Client: My target is a GNAT family N-acetyltransferase from Clostridium: MSVKIKDVTQKNWREVEKLRVGENQRAFIEPNSYSLAQSCFEPEWKSVALYCDNLLVGYAMYGMEKTKGNVWIDRFMIDKDFQGKGYGSQCIKALINHVKNIYNCNEIRLSTHLNNKFAQKFYEKVGFKINGEIDSNEQVMIIKNI

My starting minibinder has 76 residues: RQRRFLKKKPLTPEEKERMIEFVKALIERIKKVKNEEAKNKLLAAAYIVLDNLEEGDDATAQEVFAMLIKGYKKQQ

Predicted starting complex, target first:
Amino acid sequence: MSVKIKDVTQKNWREVEKLRVGENQRAFIEPNSYSLAQSCFEPEWKSVALYCDNLLVGYAMYGMEKTKGNVWIDRFMIDKDFQGKGYGSQCIKALINHVKNIYNCNEIRLSTHLNNKFAQKFYEKVGFKINGEIDSNEQVMIIKNI
Amino acid sequence: RQRRFLKKKPLTPEEKERMIEFVKALIERIKKVKNEEAKNKLLAAAYIVLDNLEEGDDATAQEVFAMLIKGYKKQQ
């Protein structure tokens, strides 16, 4: 399995916008269209397209937030038709290395909806741990010593 | 991470049509923006508004519309 993290550009943003989580997941993440627009106008946030074996399978947005300077994977999704196939695990691991190298950081934050037990278990297996912080009514998780 | 702004009310059909017409006209003005990077970002945002109106996601459309207007004014 080959994971490639590519910039979102004029050539691929419409295909990235079309990616969808399952109906039962829609309450847990902003739609890609919102995140794409956000990164157009908020320069601290960077949108990327996630490819596995030359297939566009997902989307992420990461950055260094302005208030405390923490590095976040602020959005991460795999399209519903590609879920449950190991793409998520491969993509998030590649993304962590990508983000680490850009910011030379030792830790990366994300947050999940309190009711999103699947995502919490998924991120725990990757190495994220709940740290007790709450951000925007979501559970913060941190991966350290990366 | 989710930032859902559920306060935005659905648009009436008439409001939606007016927003569509306004955004289409704005696209023609955006095409005249000289800064190519800014122009491409503004065009993407404008098409995102139209896509969300078509799909019935009025909340997302209205939020991206506000970003679009603010970004366009900075190019004036």
């Amino acid at each position: 399995m080959s994971v490639k993290i590519k910039d979102v550009t004029q050539k691929n943003w419409r295909e990235v916008e079309k990616l969808r989580v399952g109906e039962n997941q829609r309450a847990f993440i902003e739609p890609n269209s919102y995140s794409l627009a956000q990164s157009c106008f908020e320069p601290e946030w960077k949108s990327v397209a996630l490819y596995c074996d030359n297939l566009l399978v997902g989307y992420a947005m990461y950055g260094m937030e302005k208030t405390k300077g923490n590095v976040w994977i602020d959005r991460f999704m795999i399209d519903k038709d590609f879920q449950g196939k190991g793409y998520g695990s491969q993509c998030i691991k590649a993304l962590i290395n990508h983000v680490k190298n850009i910011y030379n950081c030792n830790e990366i934050r994300l947050s999940t909806h309190l009711n999103n037990k699947f995502a919490q278990k998924f991120y725990e297996k990757v190495g994220f741990k709940i740290n007790g912080e709450i951000d925007s009514n979501e559970q913060v998780m941190i991966i350290k010593n990366i | 991470r989710q930032r859902r702004f559920l306060k935005k009310k659905p648009l009436t059909p008439e409001e939606k049509e007016r927003m569509i017409e306004f955004v289409k006209a704005l696209i023609e003005r955006i095409k005249k923006v000289k800064n190519e990077e800014a122009k491409n970002k503004l065009l993407a945002a404008a098409y995102i508004v139209l896509d969300n109106l078509e799909e019935g996601d009025d909340a997302t459309a209205q939020e991206v519309f506000a970003m679009l207007i603010k970004g366009y004014k900075k190019q004036q």

Where does it sit?

Consultant: Its second and third helices cover a helical patch around target W13, Y34, A37 and F41, while its N-terminal loop reaches the target's acidic E30, D74 and D135. All structures and outcomes here are computed predictions, not assay measurements. Each mutant is compared with the template, the best design so far.

Client: Binder Q2, in that loop, rests on target F28 and I29. What's the effect of Q2K on binding?

Consultant: Positive, as predicted. K2 touches target A27, I29 and E30 and makes a backbone hydrogen bond to E138. Its charge probably suits these acidic surroundings. Q2K enters the template.

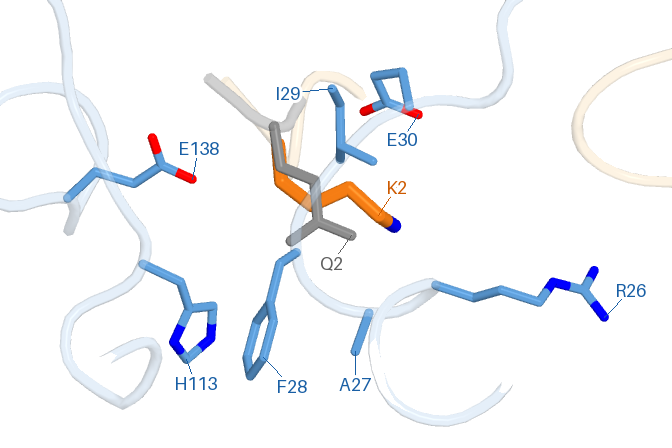
Q2K near target I29, E30 and E138, with the old side chain gray, the new one orange and target residues blue. These views use one predicted model apiece and draw its polar contacts as dashes; the text follows the consensus of the predictions, so the two can differ.

Client: Binder K41, on helix 2, touches target C40. Is K41E better, worse or the same?

Consultant: Far worse, by prediction. Glutamate still touches C40, so the contacts don't explain it, though charge reversal may matter.

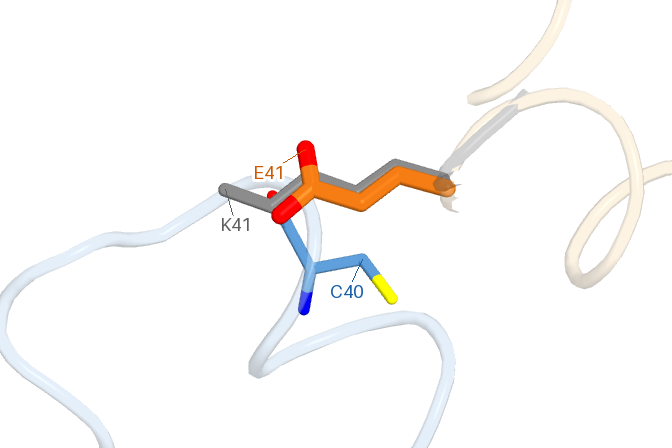
K41E beside target C40.

Client: Binder loop residue R4 touches target Y34 and holds E30 through a salt bridge and a backbone hydrogen bond. Does R4Y damage binding?

Consultant: It does; predicted binding suffers. Tyrosine touches both residues but makes neither bond, which likely accounts for the loss.

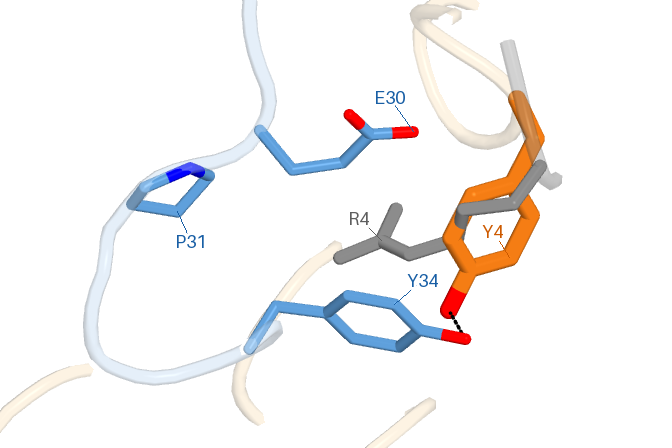
R4Y with target E30, P31 and Y34.

Client: Binder R1 forms salt bridges with target D74 and D135 and backbone hydrogen bonds with D74 and R75. What's the effect of R1K plus K41Y, beside target C40?

Consultant: Strongly negative in the model. K1 leaves those partners for target Y123, while Y41 touches target C40 and F41. Losing the acidic anchor may hurt, but either mutation could be responsible.

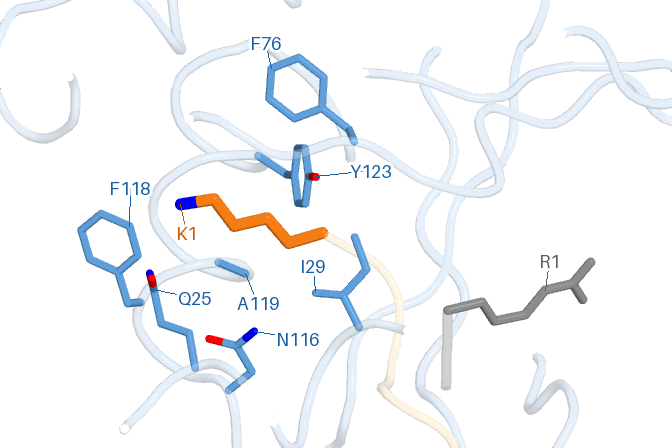
R1K near target F76 and Y123, with the old binder laid onto the new pose.

Client: Binder I48, on helix 2, sits against target W13 and S33. How does I48Q compare?

Consultant: Far worse, with no reliable binding arrangement predicted. A polar amide probably replaces hydrophobic packing poorly.

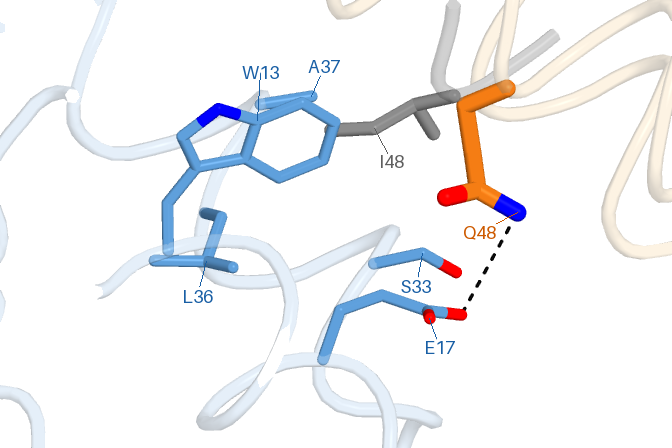
I48Q among target W13, S33 and L36.

Client: Binder A45, on the same helix, meets target F41. Assess whether A45Y damages binding.

Consultant: It does; predicted binding suffers badly, and the binder's placement becomes uncertain. There is probably no room for a ring.

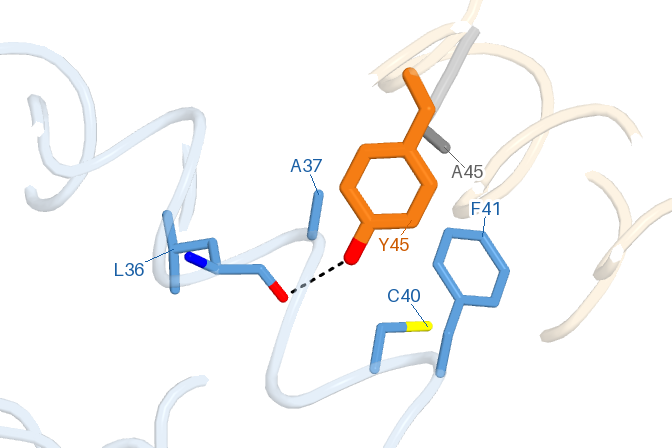
A45Y with target A37, C40 and F41.

Client: Binder loop residue R3 makes a backbone hydrogen bond to target E30. What's the effect of R3M?

Consultant: Negative, by prediction. M3 keeps that bond and touches target Y34, but binder R4 loses its Y34 contact and E30 salt bridge, suggesting that methionine displaces its neighbor.

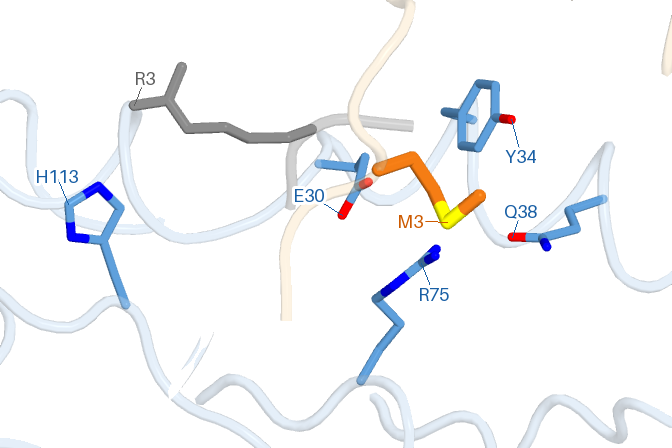
R3M near target E30 and Y34.

Client: Binder G71, on helix 3, just grazes target F41. Is G71K better, worse or the same?

Consultant: Far worse in the model. Lysine lies against F41, while binder V64 loses contact with target Y34. The added bulk may shift the helix.

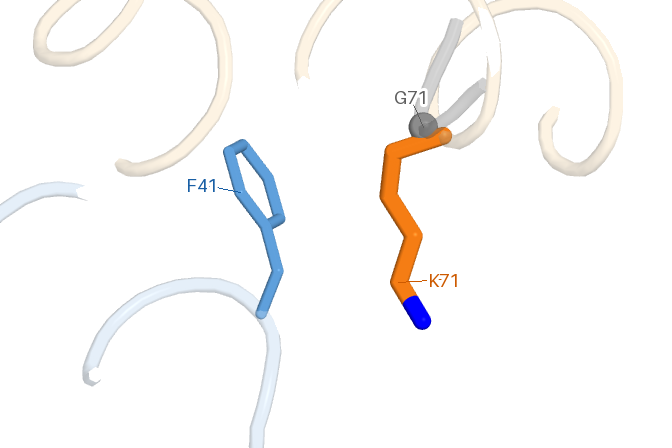
G71K beside target F41.

Client: Back to binder R1, paired with target D74 and D135. Does R1D damage binding?

Consultant: It does; computed binding suffers. Backbone hydrogen bonds survive, but the salt bridges give way to likely repulsion from target D74, D135 and E138.

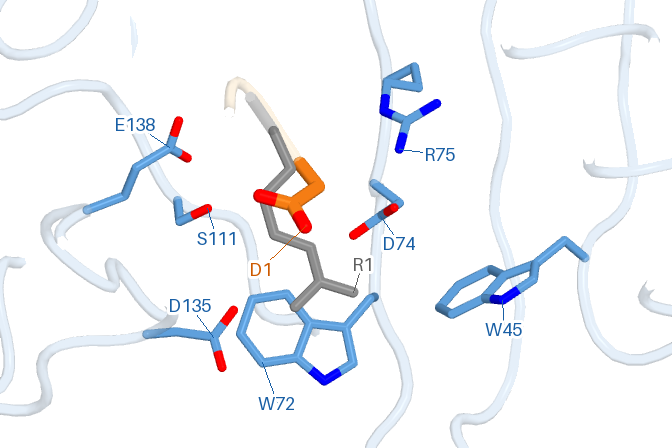
R1D among target D74, R75, D135 and E138.

Client: What's the effect of R4M, replacing the arginine against target E30 and Y34?

Consultant: Negative, as modelled. Methionine finds no lasting target contact, so losing the hold on E30 is a plausible cause.

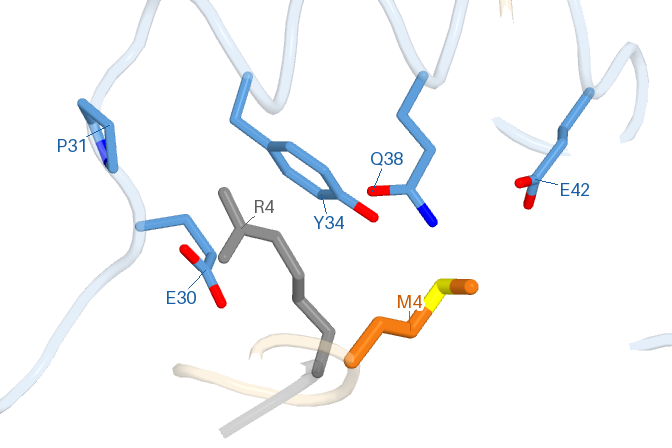
R4M with target E30 and Y34.

Client: Binder A45 touches target F41, and binder E63, on helix 3, touches target Y34. How does A45G with E63L compare?

Consultant: Worse, by prediction. L63 still meets Y34, but G45 hardly reaches F41, and binder R4 loses its salt bridge. Glycine may loosen both packing and helix, though neither mutation is tested alone.

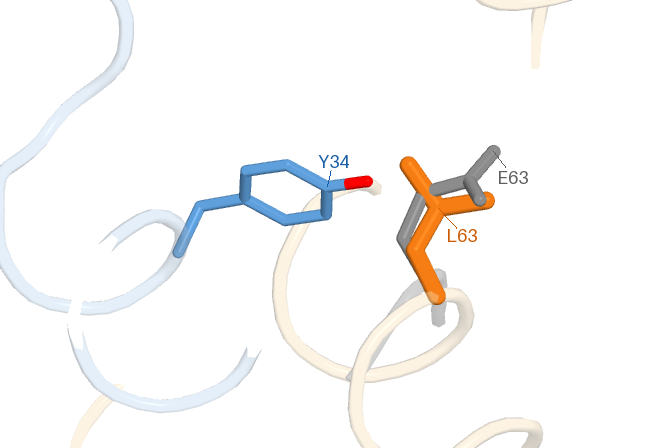
E63L beside target Y34.

Client: Binder K2 contacts target A27, I29, E30 and E138, while V64, on helix 3, rests on target Y34 and A37. Does K2H with V64K damage binding?

Consultant: It does; predicted binding falls sharply, and no dependable complex emerges. Burying lysine's charge could be costly, but the histidine may contribute too.

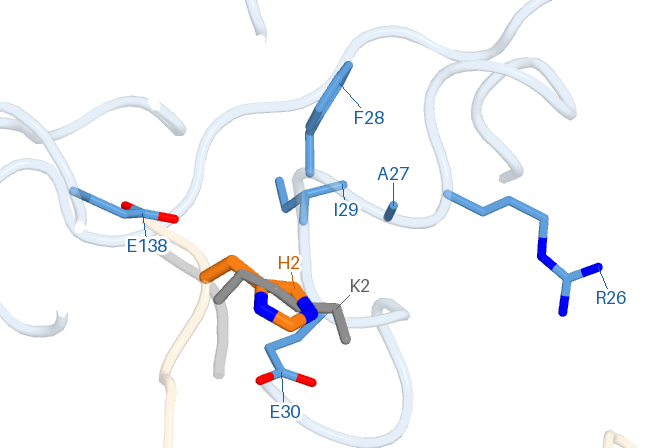
K2H near target A27, I29, E30 and E138.

Client: On binder helix 2, N40 hydrogen-bonds to target Q10 and A44 touches target W13. What's the effect of N40F with A44M?

Consultant: Positive, as predicted. F40 trades the hydrogen bond for packing against target T9, Q10 and W13, and M44 also lies on W13. Larger hydrophobic side chains probably cover the tryptophan better, though the credit can't be divided. In the loop, binder K2 gains a salt bridge to target D135, while R1 and R3 lose backbone bonds to target R75 and E30, respectively. Both mutations join Q2K in the template.

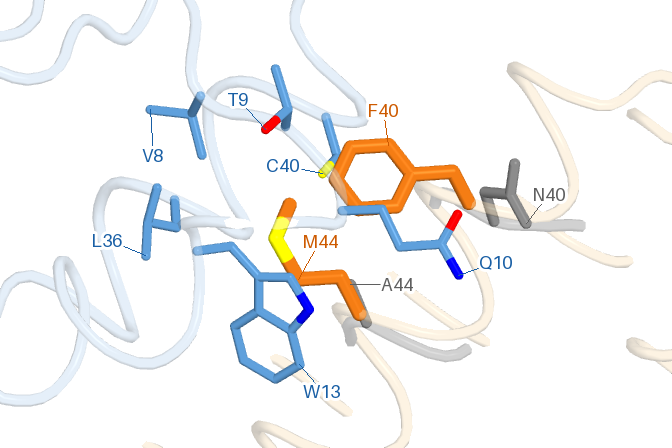
N40F and A44M with target T9, Q10 and W13.

Client: Binder R4 still contacts target E30 and Y34. On this template, is R4Y better, worse or the same?

Consultant: About the same in the model, although tyrosine makes no persistent target contact. Perhaps the new helix packing makes this loop contact less important.

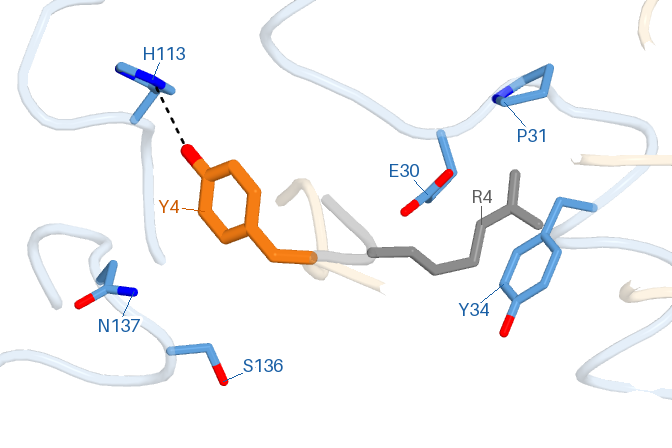
R4Y near target E30, P31 and Y34.

Client: Binder I48 meets target W13 and S33, and M67, on helix 3, spans target Y34, A37, Q38 and F41. Assess whether I48L with M67A damages binding.

Consultant: It does; predicted binding suffers greatly. L48 keeps its partners and adds target E17, whereas A67 retains only F41. That suggests a gap left by methionine, though leucine's different shape may also count.

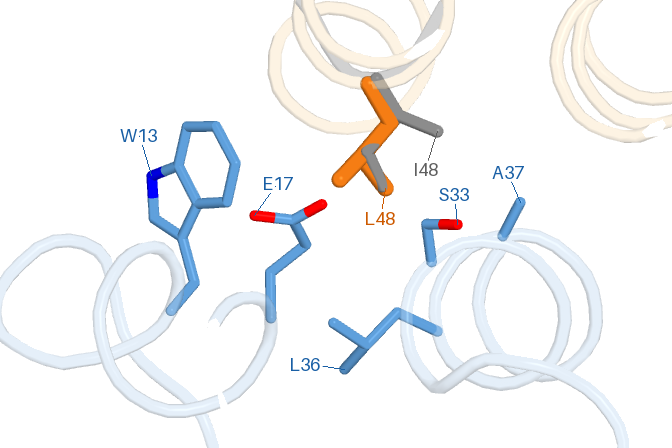
I48L among target W13, E17 and S33.

Client: Binder K2 now pairs with target D135. What's the effect of K2S?

Consultant: Neutral, by prediction. That salt bridge goes, as does binder R4's, but S2, R1 and R3 gain backbone hydrogen bonds to target E138, R75 and E30, respectively, which may compensate. The template keeps K2.

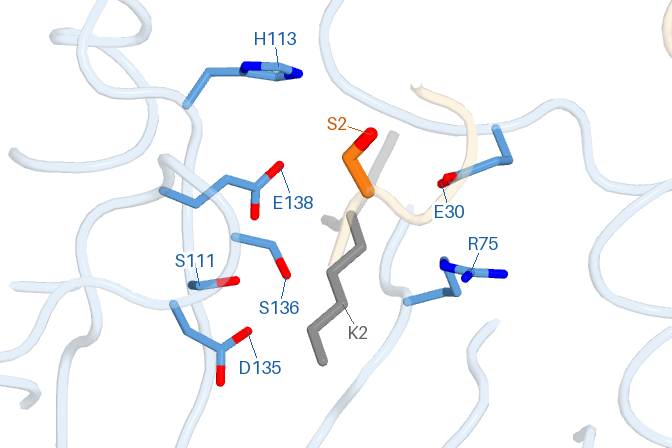
K2S near target D135 and E138.

Client: How does K2S with R4Y compare, replacing the salt-bridge partners of both target D135 and E30?

Consultant: About the same, as computed. S2 makes a backbone hydrogen bond to target E138, and Y4 makes one to E30 while resting against it. Backbone contacts may suffice here. The template stays unchanged.

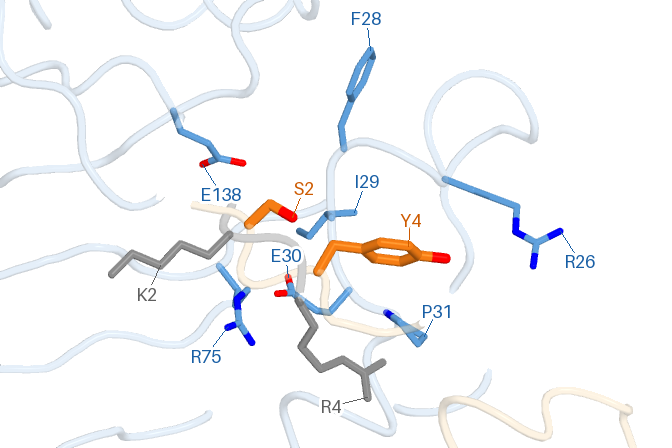
K2S and R4Y with target E30 and E138.

Client: Which design is best overall?

Consultant: The mutant carrying Q2K, N40F and A44M: RKRRFLKKKPLTPEEKERMIEFVKALIERIKKVKNEEAKFKLLMAAYIVLDNLEEGDDATAQEVFAMLIKGYKKQQ

It is predicted to bind far better than the starting design, with a confidently modelled interface.

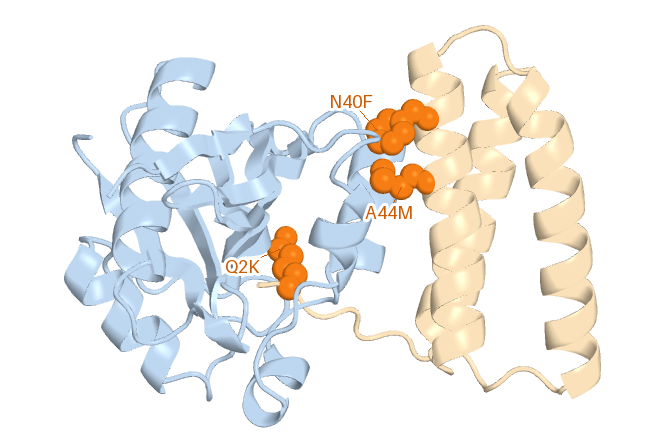
The final complex, with the target pale blue, the binder pale orange and the Q2K, N40F and A44M side chains as orange spheres.

Client: So what does this target want from a binder?

Consultant: The predictions favor hydrophobic cover for target W13, supplied by binder F40 and M44 alongside Y47 and I48. Against the target helix running from Y34 to F41, they favor keeping binder V64 and the long M67, with small residues at 45 and 71. Binder K41 is worth retaining, though its role is unclear.

In the loop, they favor arginine at position 1, near the target's acids. Binder K2 and R4 help before F40 and M44 arrive, but afterward serine and tyrosine, respectively, do about as well.

They argue against acidic residues at binder positions 1 and 41, methionine at 3 or 4, a polar residue like glutamine at 48, and bulk at 45 or 71. Less certainly, since each comes paired with another mutation, they also discourage glycine at 45, a charge at 64 and shortening M67.